The starting design is a nanobody modelled against a largely helical patch of an SCP domain-containing protein from Nematostella vectensis.

Target sequence: MEDDSFNGVKGRGGQQDNSRYDSIDKKKNKPSSSRATLELFQQQALDAHNYFRAFHGVKNLKWSHDLARGAQAWAEKLARERTLKHSTRERGEDGENLAMFTGKYESAGEEATNMWYEESAYYNFNRPGYQSNTGHFTQVVWKGTKELGLGRAKTPDGRLTFVVGRYRPSGNMLREFDNNVFPQQY

Starting nanobody: QVQLQESGGGLVQAGGSLRLSCAASGRIDRIHAIGWFRQAPGTEREFVAAIIWYFGLTYYADSVKGRFTISIDKAKNTVYLQMNSLKPEDTAVYYCAARLPGTPPDEYNYWGQGTQVTVSS

The two are predicted to dock like this:
């Protein structure tokens, strides 16, 4: 079986300003928050997933900093090694999407999510199940998935951007497509 | 239905610039992407540039990278193609087209009527 669903699409260049929410008021009531403020990349990735999920009538994902840390570590490894390869032990039971493209580091959350979703054109909703070149799409819209985390890294020369998405619970369970992947609702 | 109307074509000398407009109306909420295509006499229609409506992500054919810029004004429901450093080879009828979610990237659902661009040497 060819593993085309795990290879990314060739990318394009891009630029975007970083916005930063600085920690400011340290009033004594600042909590030890597990809901750290999302950076722009993270917010854009989450919003893009939830934008597409709405087309399919499934609930929004929530960001997971735990998934994002794992995704970030893996993206950094892929960029150092210049290799687009799925993790195994590192992700445990979590789902994973990968993308690689030239440039576009600042917009990578939206770029990767769009690339993954465009596989929807090849999914036959009348024959639910794994289908070639659709596995990134089905993970993006998987009804049973609740949490998302992404990471991104560029190669040392700055030319390539790698994006890793992690999903919990994992999608793409072989006998569960008909209960988790639905047609677009217009 | 989505309706698309191009404007801004014309005659320009090589090295010059033009800006094309694509005004969208109807079910704007259904548009995933707007693309520009061109066709010269005796040739097949070819992709020029595309923009993803919601995200503003852009894509270009190699032959126009660095010279053409696609952009969107969502308040006016209008997509622009700024064409700089024009060459006689850019002479064509230019079409805008709209693609719905779930269609292949090379298959567009709605097309405008086209606007002529002529670049004289």
């Amino acid at each position: 079986m060819e593993d085309d669903s795990f290879n990314g699409v060739k990318g394009r260049g891009g630029q975007q300003d970083n916005s930063r929410y600085d920690s400011i008021d340290k009033k004594k009531n600042k909590p030890s928050s597990s809901r750290a403020t999302l950076e722009l990349f993270q917010q854009q990735a989450l919003d893009a997933h939830n934008y597409f999920r709405a087309f399919h009538g499934v609930k929004n994902l929530k960001w997971s900093h735990d998934l994002a840390r794992g995704a970030q570590a893996w993206a950094e490894k892929l960029a150092r090694e210049r290799t687009l390869k799925h993790s195994t032990r590192e992700r445990g039971e979590d789902g994973e999407n990968l993308a690689m493209f030239t440039g576009k580091y600042e917009s990578a959350g939206e770029e990767a999510t769009n690339m993954w979703y465009e596989e929807s054109a090849y999914y036959n909703f009348n024959r639910p199940g794994y289908q070639s070149n659709t596995g990134h799409f089905t993970q993006v819209v998987w009804k049973g998935t609740k949490e998302l985390g992404l990471g991104r890294a560029k190669t040392p020369d700055g030319r390539l951007t790698f994006v890793v998405g992690r999903y919990r619970p994992s999608g793409n369970m072989l006998r569960e497509f008909d209960n988790n992947v639905f047609p677009q609702q217009y | 239905q989505v309706q698309l109307q191009e404007s801004g074509g014309g005659l320009v000398q090589a090295g010059g610039s033009l800006r094309l407009s694509c005004a969208a109306s109807g079910r704007i909420d259904r548009i995933h992407a707007i693309g520009w295509f061109r066709q010269a006499p005796g040739t097949e229609r070819e992709f020029v540039a595309a923009i993803i409506w919601y995200f503003g992500l852009t894509y270009y054919a190699d032959s126009v990278k660095g010279r053409f810029t696609i952009s969107i004004d969502k308040a006016k429901n209008t997509v622009y193609l700024q064409m700089n450093s024009l060459k006689p080879e850019d002479t064509a009828v230019y079409y805008c087209a709209a693609r719905l979610p779930g269609t292949p990237p090379d298959e567009y659902n709605y097309w405008g009527q086209g606007t002529q661009v002529t670049v004289s040497s």

Numbering is sequential along each chain, with no antibody scheme. The nanobody's CDR2 rests on the target's Y51, F52, E110 and E111, while H32 in CDR1 and R99 in CDR3 both reach the target's E118. All structures and binding effects here are computed, and only experiments could confirm them. Each mutant is made from the best nanobody so far, the template, and compared with it.

What happens with E107K, which reverses a CDR3 charge that has no lasting contact with the target? Predicted binding is improved, and this becomes the template. The nanobody settles differently, but the lysine finds no steady partner either, so contacts do not explain the gain.

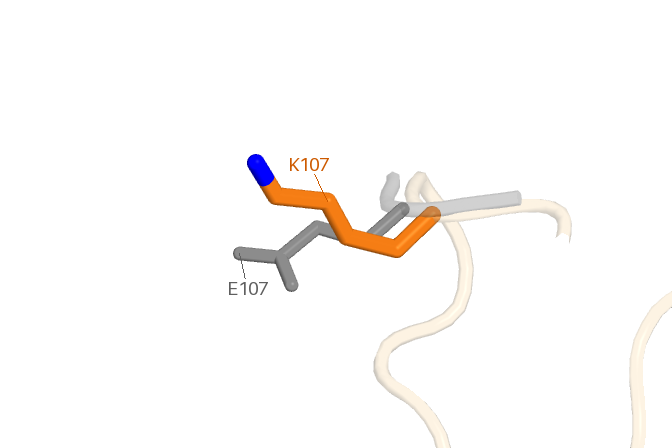
E107K has no target residue near enough to draw; in close-ups the old side chain is gray, the new one orange and the target blue. Dashes in these pictures mark polar contacts in a single prediction; the text follows the consensus of the predictions, so the two can differ.

L57 in CDR2 lies against the target's E110, E111 and N114, so how does L57E fare? Predicted affinity falls sharply. The new carboxylate sits near both target glutamates, and repulsion probably drives the accompanying shift, in which the nanobody's I52 and P101 each lose a contact.

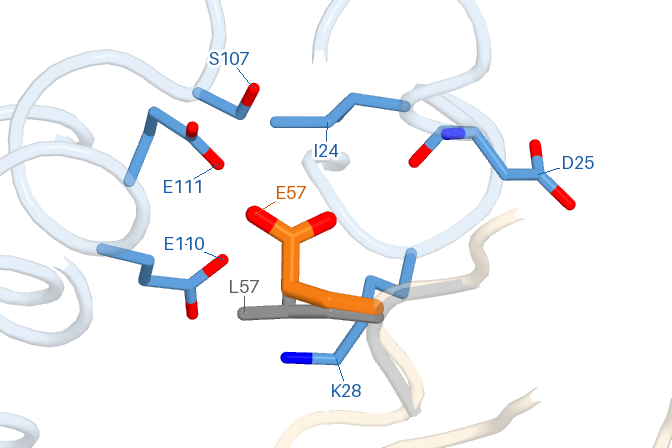
L57E with the target's S107, E110 and E111, the old binder laid onto the new pose.

What about I52R, at a CDR2 residue touching the target's N114? The modelled interaction gets much weaker. The arginine hydrogen-bonds to N114 and forms a salt bridge with the target's E118, and other contacts appear as the nanobody moves, but its H32 loses the hydrogen bond to N114. The long side chain may disturb an arrangement worth more than it adds.

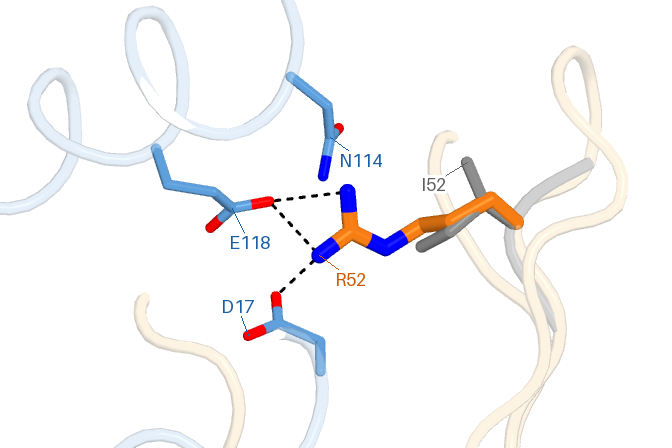
I52R with the target's D17, N114 and E118, the old binder laid onto the new pose.

P101 in CDR3 leans on the target's F55 and Y186; what does P101I do? Computed binding goes up, and the mutation is carried forward. In an adjusted pose, isoleucine keeps the target's F55 and trades Y186 for Y117. A branched hydrophobic side chain plausibly fits these rings better.

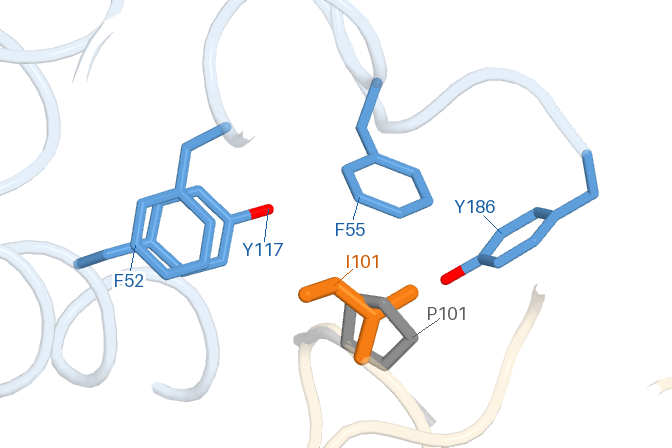
P101I with the target's F52, F55, Y117 and Y186.

How does Y54V/L57N fare, given that Y54 touches the target's Y51 and L57 its E110 and E111? This mutant is expected to be a far weaker binder. Valine still meets Y51, while asparagine hydrogen-bonds to E111 in a shifted pose. Losing leucine's nonpolar surface would fit the L57E result, but the two mutations cannot be separated.

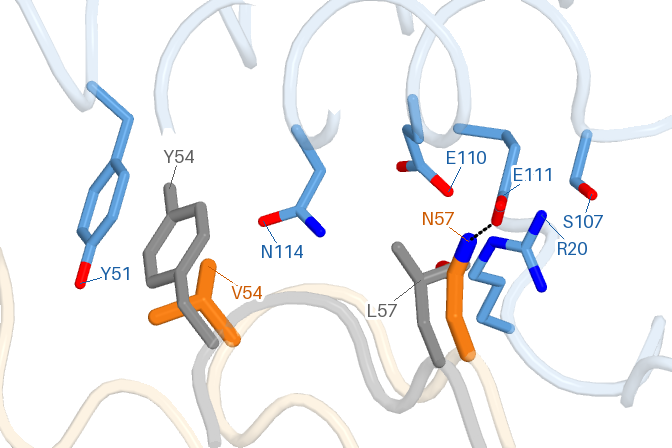
Y54V/L57N with the target's Y51, E110, E111 and N114.

The nanobody's F55 nestles among the target's A48, Y51, F52 and E110, so what does F55Y do by adding a hydroxyl? Predicted binding is greatly reduced. The mutant cannot be placed reliably on the target, leaving no contacts to read. Perhaps the pocket has no room for a polar tip.

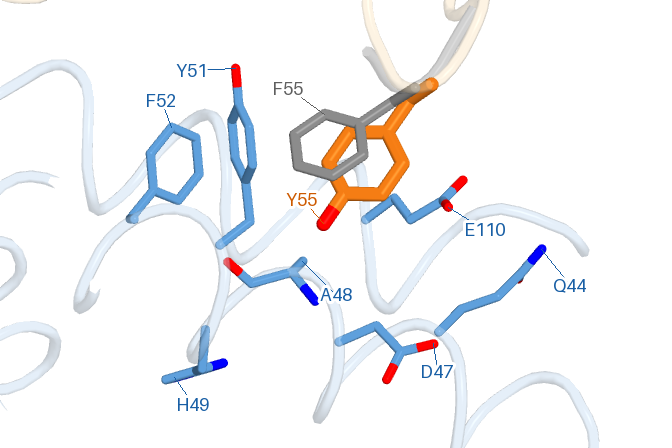
F55Y laid onto the earlier pose, with the target's A48, Y51, F52 and E110.

And Y54H, which changes the ring lying against the target's Y51? Predicted binding is essentially unchanged, and the template stays. Histidine makes the same contact, suggesting that tyrosine itself is not required.

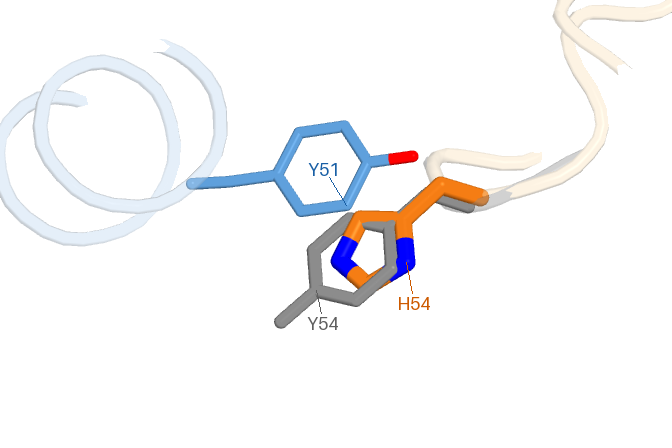
Y54H with the target's Y51.

T103 in CDR3 only grazes the target's A121; what follows from T103N? Computed binding drops steeply. Asparagine holds no stable contact, and as the nanobody moves, its L57 leaves the target's E111. So little direct contact hardly explains the loss, and loop shape may be involved.

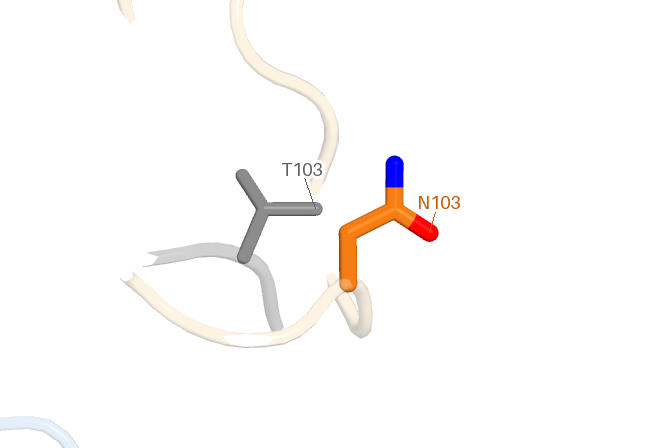
T103N, the old binder laid onto the new pose, with no target residue near enough to draw.

Returning to the nanobody's F55, amid the target's A48, Y51, F52 and E110, what comes of F55E? Predicted affinity falls a long way, and again no dependable pose emerges. A charge is probably costly in this mostly nonpolar pocket, especially beside E110. Both substitutions point to a need for an unadorned hydrophobic side chain.

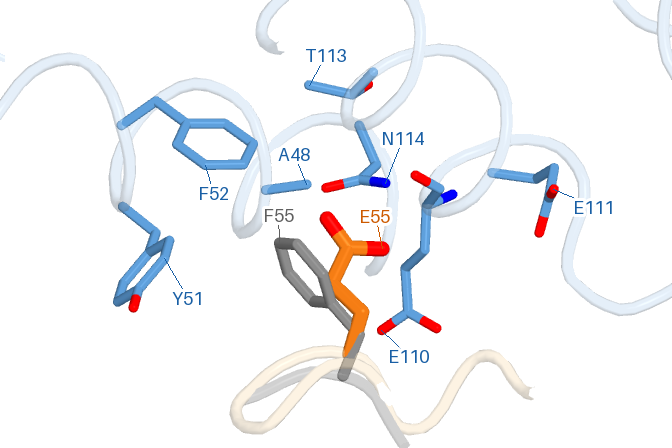
F55E laid onto the earlier pose, with the target's A48, Y51, F52 and E110.

What of Y54W/G102H, where Y54 meets the target's Y51 and G102 brushes its Y117, S120, A121 and Q184? The modelled interaction gets weaker. Tryptophan keeps Y51, and histidine rests against Y117 and Q184, hydrogen-bonding to S120 and Q184. Yet the nanobody moves and its L57 loses the target's E111. The added bulk may displace it, though neither mutation can be singled out.

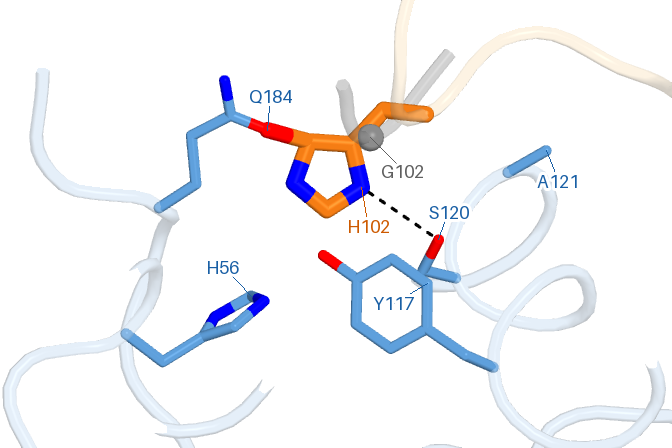
G102H with the target's Y117, S120, A121 and Q184.

In CDR3, P105 touches the target's E118 and N109 has no regular partner, so how does P105R/N109Q do? Predicted binding is improved, and both mutations enter the template. With the nanobody repositioned, arginine forms a salt bridge to E118 and engages the target's Y21 through packing and a backbone hydrogen bond, despite lying near the target's positive R12. Glutamine stays unengaged. The arginine is the likelier contributor, but this pair cannot establish that.

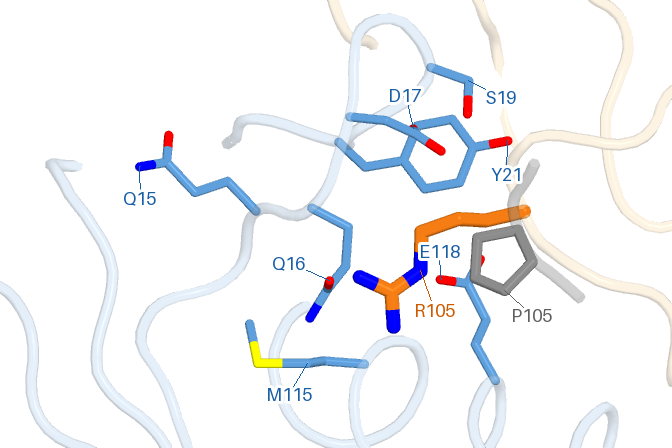
P105R with the target's S19, Y21, M115 and E118.

Does I28T matter, at a CDR1 residue with no persistent target contact? Computed binding stays about level, and the template is kept. Threonine is equally uninvolved, as suits a position outside the interface.

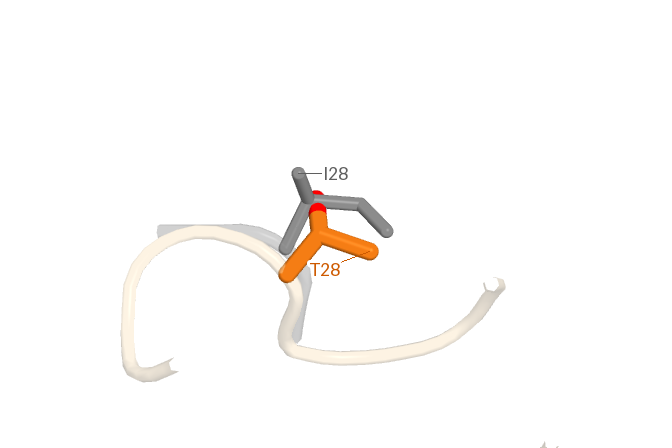
I28T, with no target residue near enough to draw.

R105 reaches the target's Y21 and E118 and lies close to its R12; what does R105L do? Predicted affinity falls. Leucine still touches E118, but the salt bridge and Y21 contacts vanish, with small rearrangements around the nanobody's H32 and I101. Arginine's interactions apparently outweigh any repulsion from R12.

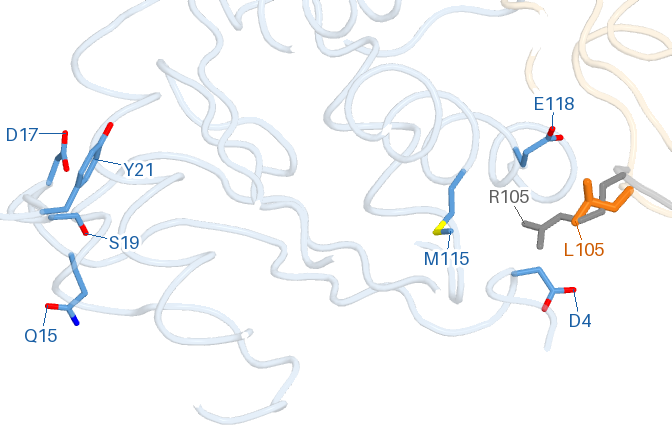
R105L with the target's S19, Y21, M115 and E118.

What happens in I101P/T103V, when I101 now contacts the target's Y51, F55 and Y117, and T103 skims its A121? Predicted binding is much reduced. In the altered pose, proline retains only the target's F55, while valine remains marginal at A121. Lost aromatic contact fits the earlier P101I result, although position 103 has also proved sensitive and may share the cost.

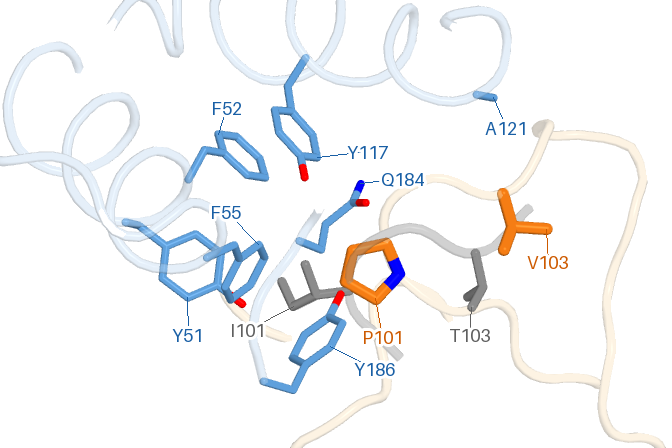
I101P/T103V with the target's Y51, F55, Y117 and A121.

H32 touches the target's F52 and E118 and hydrogen-bonds to its N114, while Y59 in CDR2 touches its Y21 and hydrogen-bonds to its E111. How does H32Y/Y59F fare? The modelled interaction becomes far weaker. The new tyrosine keeps histidine's partners and hydrogen-bonds to both N114 and E118, but in the changed pose phenylalanine leaves Y21 and E111 for the target's F6. The missing hydroxyl at 59 could be responsible, as could the larger ring at 32.

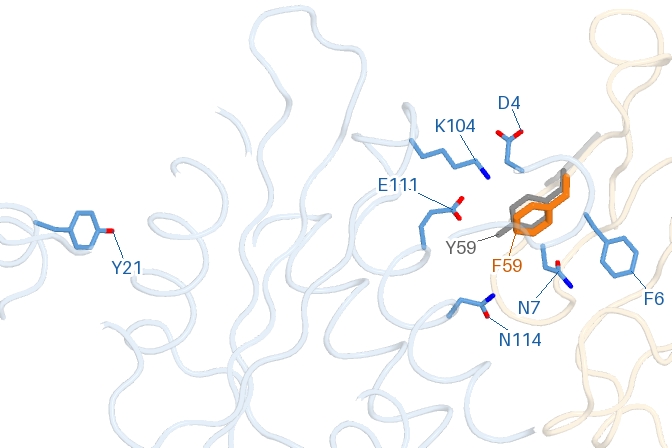
Y59F with the target's F6, Y21 and E111.

The best design overall is therefore E107K/P101I/P105R/N109Q, which has a confidently modelled interface and is expected to be a much stronger binder than the start.

Final nanobody: QVQLQESGGGLVQAGGSLRLSCAASGRIDRIHAIGWFRQAPGTEREFVAAIIWYFGLTYYADSVKGRFTISIDKAKNTVYLQMNSLKPEDTAVYYCAARLIGTPRDKYQYWGQGTQVTVSS

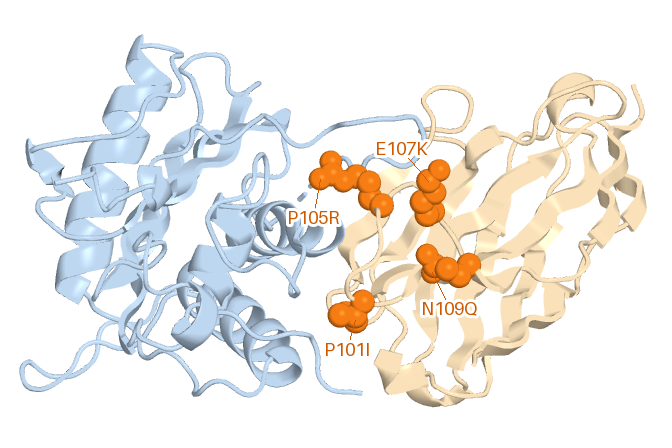
The final complex, with the target pale blue, the binder pale orange and the side chains that differ from the start as orange spheres.

What, then, does this target want? The predictions favor hydrophobic side chains against its aromatic patch: phenylalanine at nanobody position 55, among the target's A48, Y51 and F52, and isoleucine at 101, against the target's Y51, F55 and Y117. Position 54 accepts either tyrosine or histidine. Around the target's E118 they favor the nanobody's R99 and R105, with H32 bonding to the target's N114, although R99 was never varied and H32 only in a pair. They also favor keeping I52, L57, Y59 and T103 in the nanobody, and lysine at 107 for reasons the contacts leave open.

The predictions disfavor negative charge near the target's E110 and E111, polar groups in the phenylalanine pocket, and a long charged side chain at nanobody position 52. Extra hydrogen bonds are no guarantee, since several mutants gain them and still lose predicted affinity.